# Fitting a minibinder to a PadR family regulator

How do you grip a surface where tyrosine rings lie among charged and polar side chains? Covering a ring can pay, but taking water away from a charge costs energy unless a partner replaces it. That was the problem posed by a PadR family transcriptional regulator from Nocardioides. Every structure and binding verdict here came from computation, and none from experiment.

The target, possibly one domain of the protein: TLSRMTGRDVGASRETLLMRGVLDMCVLAILEGEPLHAYGLVQRLQECGFSAVSYGTVYPLVTRLKKQGLVDQTLEESPSGPARNVLQVNRSGRTALRLWSEQWHRTTEITRRALSASQETRGNENHVS

The starting 70-residue minibinder: MDLKNMSYEDFAEFLEQVKELIEAGDLKTAREYLELFFEALDMSGGNPEEWALMDEASDLWEKYFGDYDD

Structure prediction before any mutation:
């Protein structure tokens, strides 16, 4: 809802809100490259720079992606431990990834232009060279 | 608590505790408990009954703590 998108907790990092807005897309991209269990997905996300990602972040996200029909989950036997759930993007998920990636690209361009206008205004106020 | 050896009943009781915390308005603790639940379930492995509990826990998360479920 709007309240969830407004950053109600003023002390919370704006970066965290933005990162969660792109996390679904990043998860699909990682899983398109390689099917993974949740531990592997957490590690790959952390390697990309999502340093605060945990199981509490990943499991609800994956459940939502499964309900949207974008990710499949299968039980994989392990020779050295308990069987693990493996996550894999399916055809619909690959389609969503392409669309979301294009939307993200356009969004960053729009944002960059707006921020340039703001920086130009502040530069005029601080007219020092 | 031995997160690697939790039984189905342990996980189910864990979820009931989360629901009680939510009803009491202690959303911060409930969220922390759900995060531990997910960690414990992954360490335990995933039989079909535990998958159903994971889906239930994920539904609770989206209902009360989801920042992008709209």
């Amino acid at each position: 809802t709007l309240s969830r998108m407004t950053g109600r907790d003023v002390g919370a990092s704006r970066e965290t809100l933005l990162m969660r807005g792109v996390l679904d897309m990043c998860v699909l991209a990682i899983l398109e490259g390689e099917p993974l269990h949740a531990y592997g997905l957490v590690q790959r996300l952390q390697e990309c720079g999502f340093s605060a990602v945990s199981y509490g972040t990943v499991y609800p996200l994956v459940t939502r992606l499964k309900k949207q029909g974008l990710v499949d989950q299968t039980l994989e036997e392990s020779p050295s431990g308990p069987a693990r759930n493996v996550l894999q993007v399916n055809r619909s998920g690959r389609t969503a990834l392409r669309l979301w990636s294009e939307q993200w690209h356009r969004t960053t361009e729009i944002t960059r232009r707006a921020l340039s206008a703001s920086q130009e205004t502040r530069g005029n106020e601080n007219h020092v060279s | 608590m031995d997160l690697k050896n939790m039984s189905y009943e342990d996980f189910a009781e864990f979820l009931e505790q989360v629901k009680e915390l939510i009803e009491a308005g202690d959303l911060k603790t409930a969220r922390e408990y759900l995060e531990l639940f997910f960690e414990a379930l992954d360490m335990s492995g995933g039989n079909p009954e535990e998958w159903a509990l994971m889906d239930e826990a994920s539904d609770l998360w989206e209902k009360y703590f989801g920042d992008y479920d709209d």

This binder could not be placed reliably on the target. Each new design was built from the best design so far and compared with it.

## 1. Binder positions 39 and 42

With arginine in place of Glu39 and serine in place of Asp42, predicted affinity was essentially unchanged. Helix 2 became more positive, but its placement stayed uncertain, and the starting design was kept.

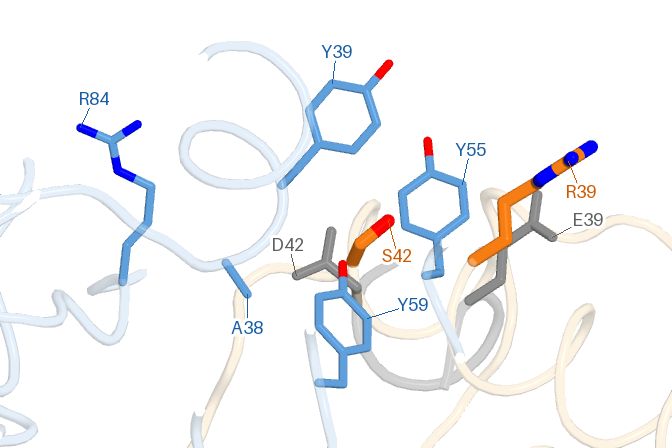
Arginine for Glu39 and serine for Asp42 (old side chains gray, new orange), with target Ala38, Tyr55 and Arg84 in blue. Dashes in these pictures mark polar contacts in a single prediction; the text counts only contacts that most of the models share.

## 2. Binder positions 38 and 54

Leucine in place of Phe38 and phenylalanine in place of Met54 were predicted to diminish binding. Helix 2 gave up a ring and helix 3 gained one, but there were no trustworthy contacts to explain the decline.

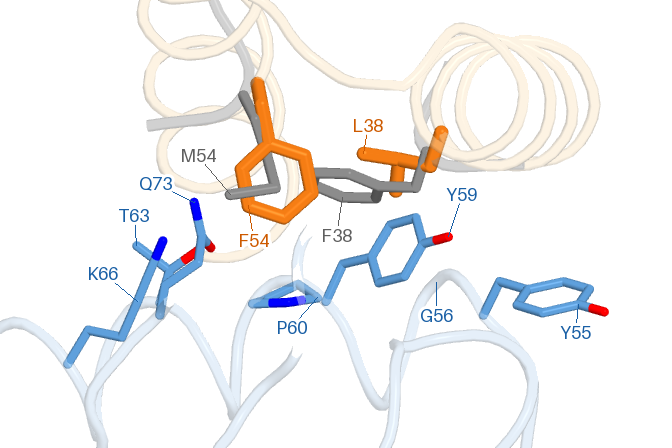
Leucine for Phe38 and phenylalanine for Met54, with target Tyr55, Tyr59 and Lys66.

## 3. Binder positions 42 and 62

Next came arginine in place of Asp42 and aspartate in place of Glu62, and predicted affinity decreased. One reversed a charge on helix 2, and the other shortened an acid on helix 3. Without a settled binding mode, the cause remained open.

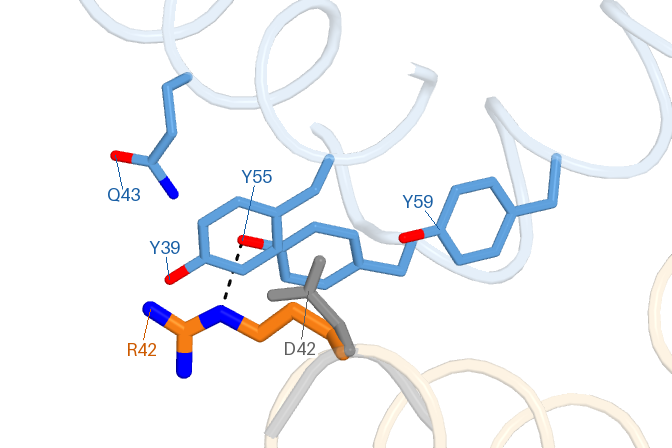
Arginine for Asp42, with target Tyr39, Tyr55 and Tyr59, the old binder overlaid on the new pose.

## 4. Binder positions 11 and 69

Leucine in place of Phe11, on helix 1, and glutamate in place of Asp69, in the tail, left predicted affinity about level. Both preserved the side chain's general character, and docking remained uncertain.

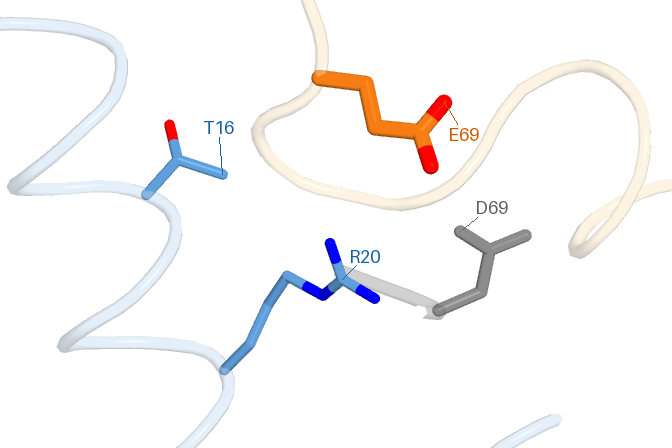
Glutamate for Asp69, with target Thr16 and Arg20, the old binder overlaid on the new pose.

## 5. Binder position 69

Alone, glutamate in place of Asp69 also made no appreciable difference to predicted binding, and no reliable complex emerged. By inference, the earlier leucine had mattered little too.

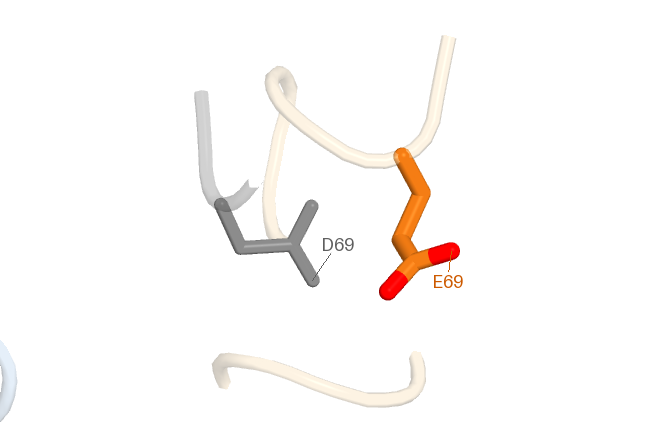
Glutamate for Asp69, the old binder overlaid on the new pose, with no target residue close enough to draw.

## 6. Binder positions 58 and 68

Glycine in place of Ser58 and glutamate in place of Tyr68 were predicted to diminish binding. Glycine can loosen a helix, here helix 3, and the tail lost a ring, but no dependable contacts supported either explanation. The starting design still stood.

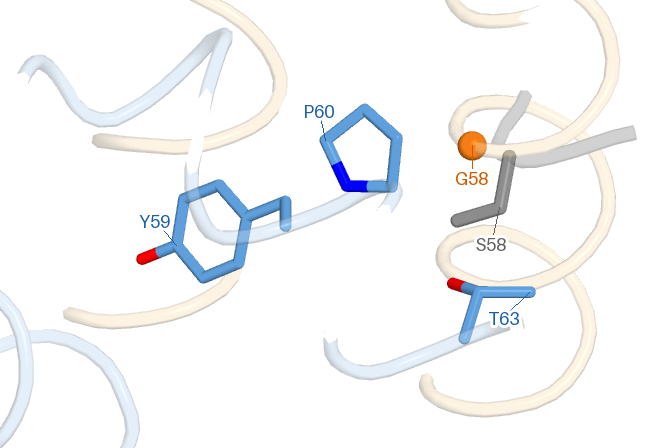
Glycine for Ser58, with target Tyr59, Pro60 and Thr63.

## 7. Binder positions 39 and 54

With glutamine in place of Glu39 and glutamate in place of Met54, predicted affinity increased sharply. A well-defined complex appeared. Binder Gln39 rested against target Tyr55, while binder Glu54 lay on target Tyr59, formed a salt bridge with Lys66 and hydrogen-bonded to Gln73.

Glutamate plausibly supplied a charge partner that methionine could not, and neutral glutamine may have been easier to lay against a ring. Neither was tested alone, so they shared the credit. This became the best design so far.

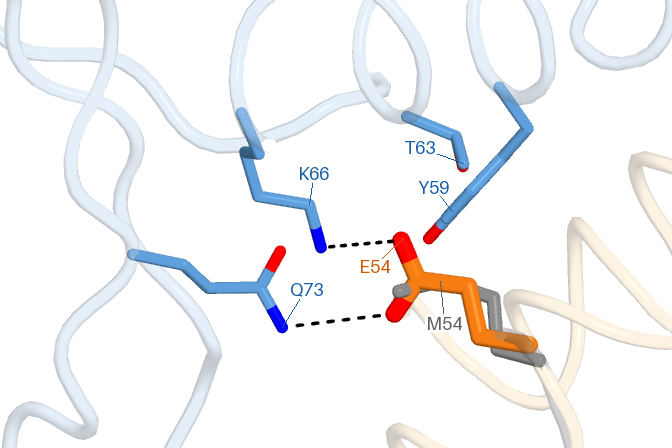
Glutamate for Met54, with target Tyr59, Lys66 and Gln73.

## 8. Binder position 38

Tyrosine in place of Phe38 was predicted to diminish binding. The ring still touched target Tyr55, Gly56 and Tyr59, and now reached Pro60. Elsewhere, binder Ser58 let go of target Thr63, which bonded to binder Glu54 instead. The salt bridge to target Lys67 passed from binder Asp59 to Asp55, and binder Gly66 gained a backbone bond to target Arg20. The added hydroxyl may have nudged the helices out of their better fit.

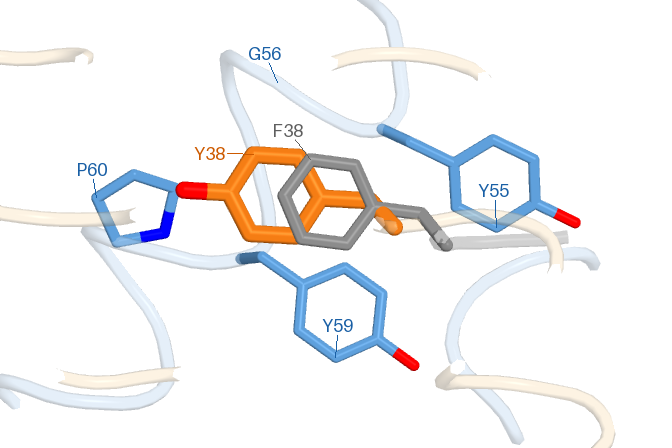
Tyrosine for Phe38, with target Tyr55, Gly56, Tyr59 and Pro60.

## 9. Binder positions 38 and 68

Given tryptophan in place of Phe38 and arginine in place of Tyr68, predicted affinity decreased. The larger ring likewise added target Pro60 to its neighbors, while the arginine lost the tyrosine's hold on target Thr16. Binder Glu54 gained a bond to target Thr63, but the backbone of binder Asp42 released target Tyr59. Crowding, a looser tail or both could have been responsible.

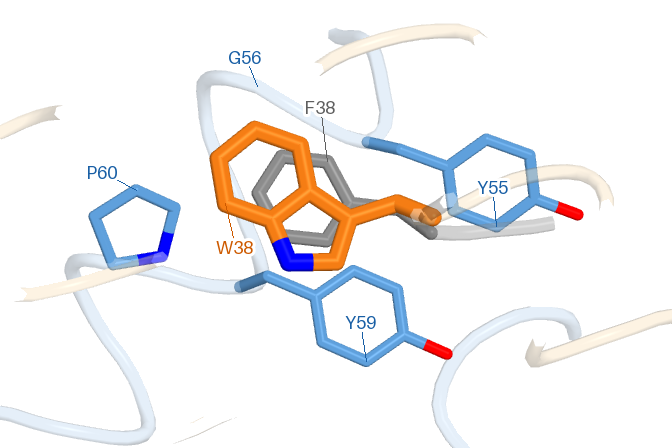
Tryptophan for Phe38, with target Tyr55, Gly56, Tyr59 and Pro60.

## 10. Binder position 42

Glutamine in place of Asp42 was predicted to diminish binding severely. The aspartate had nestled against target Ala38 and Tyr55, hydrogen-bonding to the former's backbone and to the latter, and had formed a salt bridge with Arg84. Its own backbone had bonded to target Tyr59 and Arg84. With glutamine, the binder had no secure position, suggesting that this network needed a short, charged side chain.

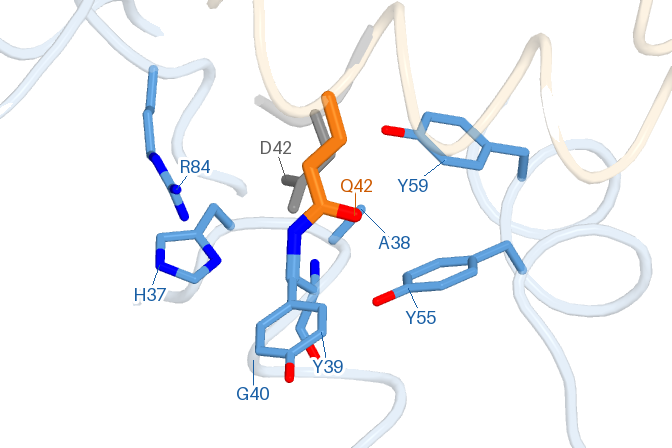
Glutamine for Asp42, with target Ala38, Tyr55, Tyr59 and Arg84.

## 11. Binder positions 35 and 42

Predicted affinity decreased steeply with threonine in place of Glu35 and tyrosine in place of Asp42. The glutamate had hydrogen-bonded to target Ser54 and the backbone of Gly56. Helix 2 thus lost both acidic anchors, and the model no longer settled on a complex. Either loss might have sufficed.

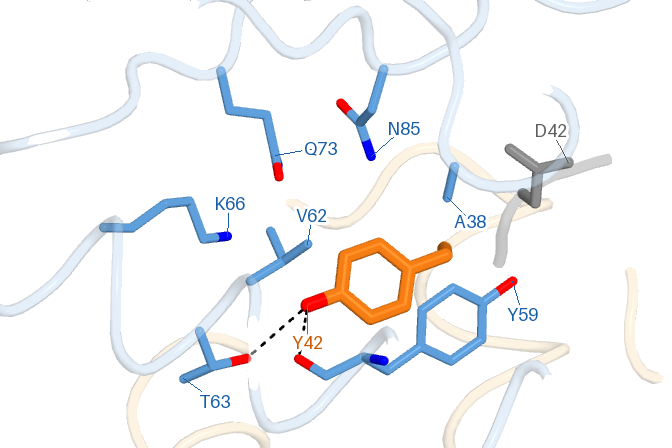
Tyrosine for Asp42, with target Ala38, Tyr59 and Lys66.

## 12. Binder position 41

Histidine in place of Leu41 brought a large decrease in predicted affinity. The leucine, on helix 2, had leaned on target Tyr59, whereas histidine made no lasting contact. A polar, flat ring was probably a poor substitute for that hydrocarbon cover. Design 7 remained the best design so far.

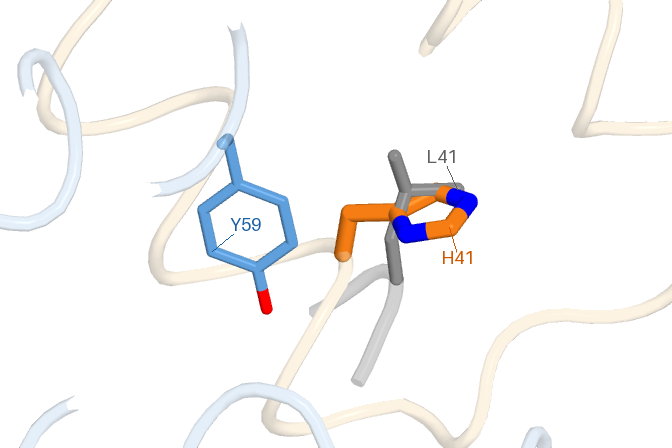
Histidine for Leu41, with target Tyr59.

## 13. Binder position 67

Phenylalanine in place of Asp67 was predicted to boost binding. The aspartate, in the tail, had found no consistent partner. The ring settled against target Arg20 and Leu23, and its backbone hydrogen-bonded to Arg20. Arginine has a hydrocarbon stem and a flat head, so it and leucine probably offered a good surface for a ring. The replacement was carried forward.

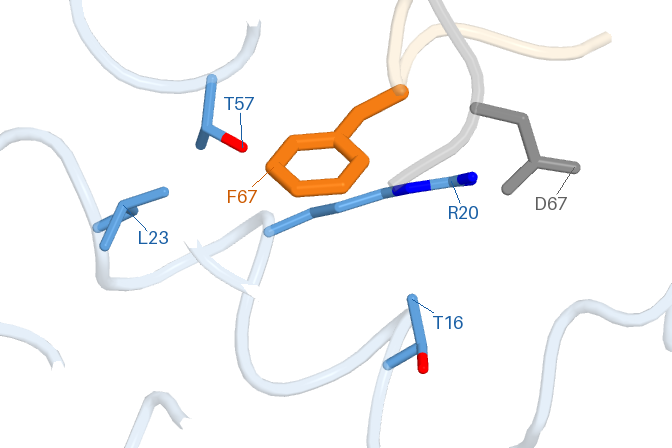
Phenylalanine for Asp67, with target Arg20, Leu23 and Thr57.

## 14. Binder positions 61 and 66

Predicted affinity increased with tyrosine in place of Trp61 and glutamate in place of Gly66. On helix 3, the tyrosine kept tryptophan's packing against target Gly56 and Pro60, though not its bond to the Gly56 backbone. Where glycine had only grazed target Arg20, glutamate lay along it and formed a salt bridge. Binder Tyr68 gained a backbone bond to that arginine, while binder Glu62 slipped off target Pro60.

The charge pair was a plausible contributor, but was never isolated. Both replacements entered the best design so far.

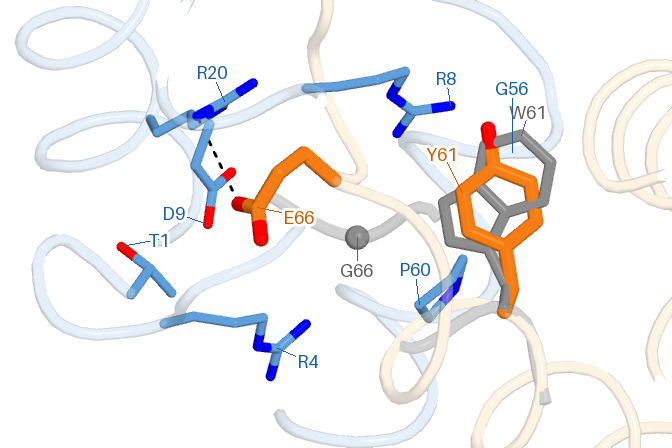
Tyrosine for Trp61 and glutamate for Gly66, with target Arg20, Gly56 and Pro60.

## 15. Binder positions 38 and 65

Tyrosine in place of Phe38, together with tyrosine in place of Phe65, was predicted to diminish binding. Neither ring at binder position 65 engaged the target steadily. Binder Tyr38 added contact with target Pro60 and a backbone bond to Tyr59, but helix 3 lost hydrogen bonds from Trp51, Glu54 and Ser58 to target Asn85, Gln73 and the Tyr59 backbone, respectively. As in design 8, a local gain seemed to cost contacts elsewhere.

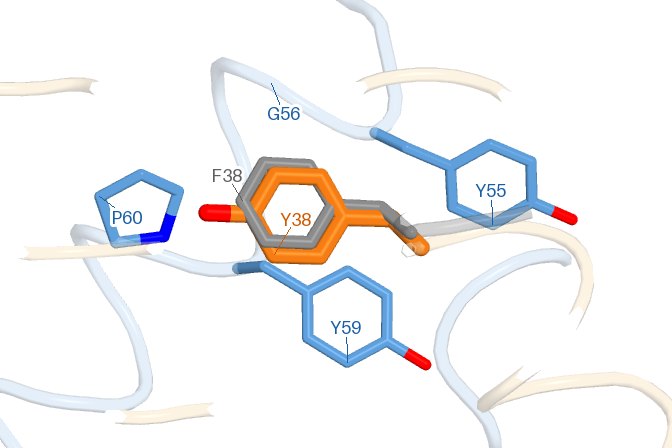
Tyrosine for Phe38, with target Tyr55, Gly56, Tyr59 and Pro60.

## 16. Binder positions 54 and 67

With lysine in place of Glu54 and glutamine in place of Phe67, predicted affinity decreased drastically. The binder's placement became unreliable. Lysine may have repelled target Lys66, the glutamate's former partner, and glutamine lacked the ring that had covered target Arg20, Leu23 and Thr57. Their shares could not be separated.

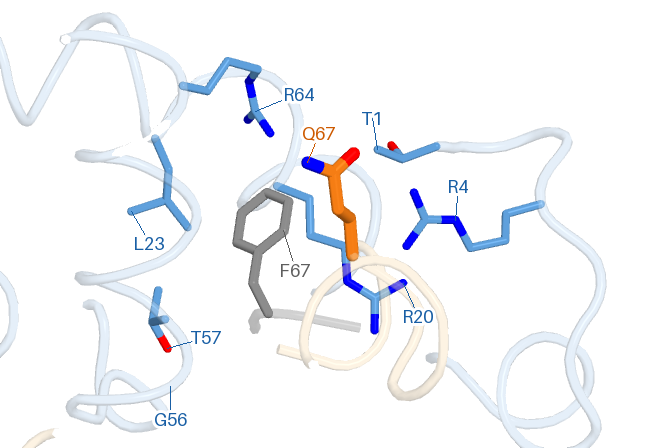
Glutamine for Phe67, with target Arg20, Leu23 and Thr57, the variant overlaid on the earlier pose.

## 17. Binder position 35

Phenylalanine in place of Glu35 was predicted to diminish binding greatly. The glutamate had hydrogen-bonded to target Ser54 and the backbones of Tyr55 and Gly56, and without it no convincing complex remained. Exposed backbone NH groups at a helix start welcome a carboxylate, which probably explained why a ring could not stand in.

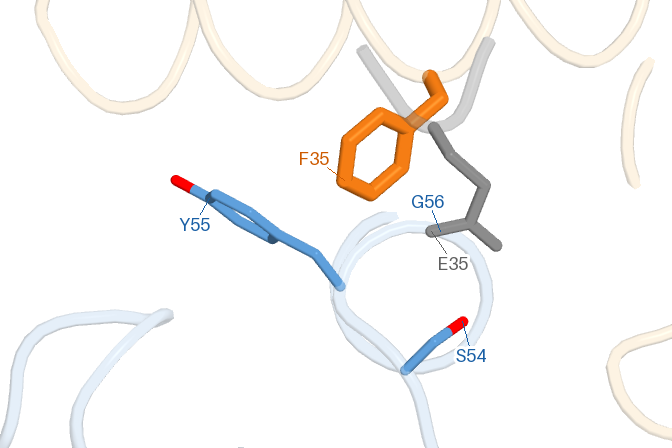
Phenylalanine for Glu35, with target Ser54, Tyr55 and Gly56.

## 18. Binder positions 45 and 61

Asparagine in place of Gly45 and asparagine in place of Tyr61 produced a large decrease in predicted affinity. The loop glycine had skimmed target Leu75, Ala83, Arg84 and Asn85, whereas its replacement touched Pro82. Binder Asn61 kept target Pro60 but lost Gly56, and binder Asp42 lost target Ala38 and its backbone bond to Tyr59. A displaced loop, the missing ring or both may have unseated that anchor.

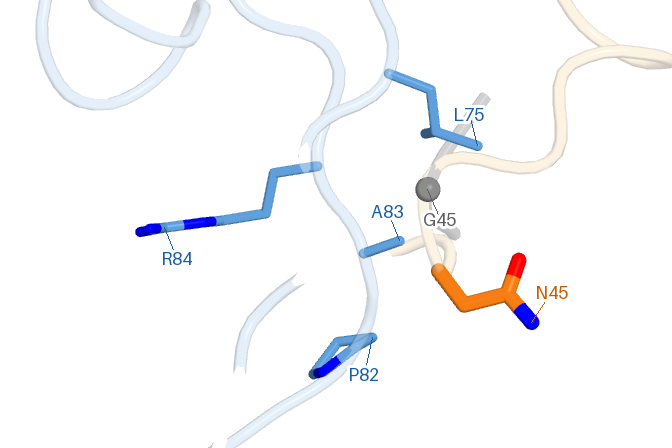
Asparagine for Gly45, with target Leu75, Pro82, Ala83 and Arg84.

## What this target wanted

Design 14 was best overall, with a confidently modelled interface and predicted affinity far above the start. It carried Gln39, Glu54, Tyr61, Glu66 and Phe67.

Its sequence: MDLKNMSYEDFAEFLEQVKELIEAGDLKTAREYLELFFQALDMSGGNPEEWALEDEASDLYEKYFEFYDD

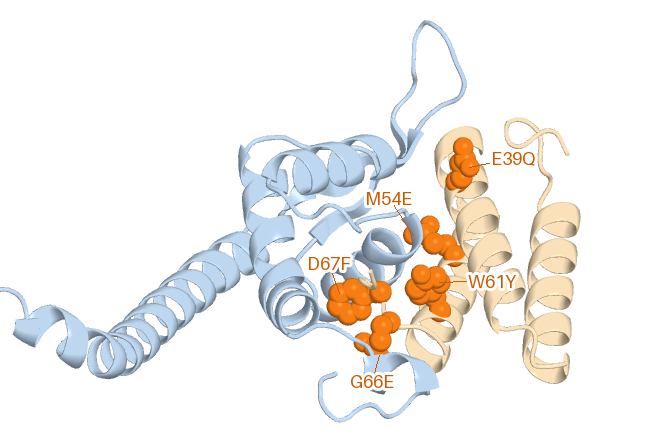
The final complex, with the target pale blue, the binder pale orange and changed side chains as orange spheres.

On binder helix 2, the predictions favored acids at 35 and 42, facing the target's Ser54 to Gly56 stretch and Arg84, respectively. Between them, they favored binder Phe38, Gln39 and Leu41 over target Tyr55 and Tyr59.

On helix 3, they favored binder Glu54 beside target Lys66 and an aromatic at 61 over target Gly56 and Pro60, though both were tested only alongside other replacements. Binder Trp51 and Ser58 added packing and hydrogen bonds, and binder Asp59 and Glu62 paired with target Lys67 and Arg64.

In the tail, they favored rings at binder positions 67 and 68 against target Arg20 and Leu23, flanked by acids at 66 and 69 that paired with Arg20.

The predictions argued against removing the anchoring acids, enlarging binder Phe38 or putting histidine at 41. With less certainty, they also discouraged a positive charge at binder position 54, a side chain at 45, and trading the rings at 61, 67 or 68 for polar side chains.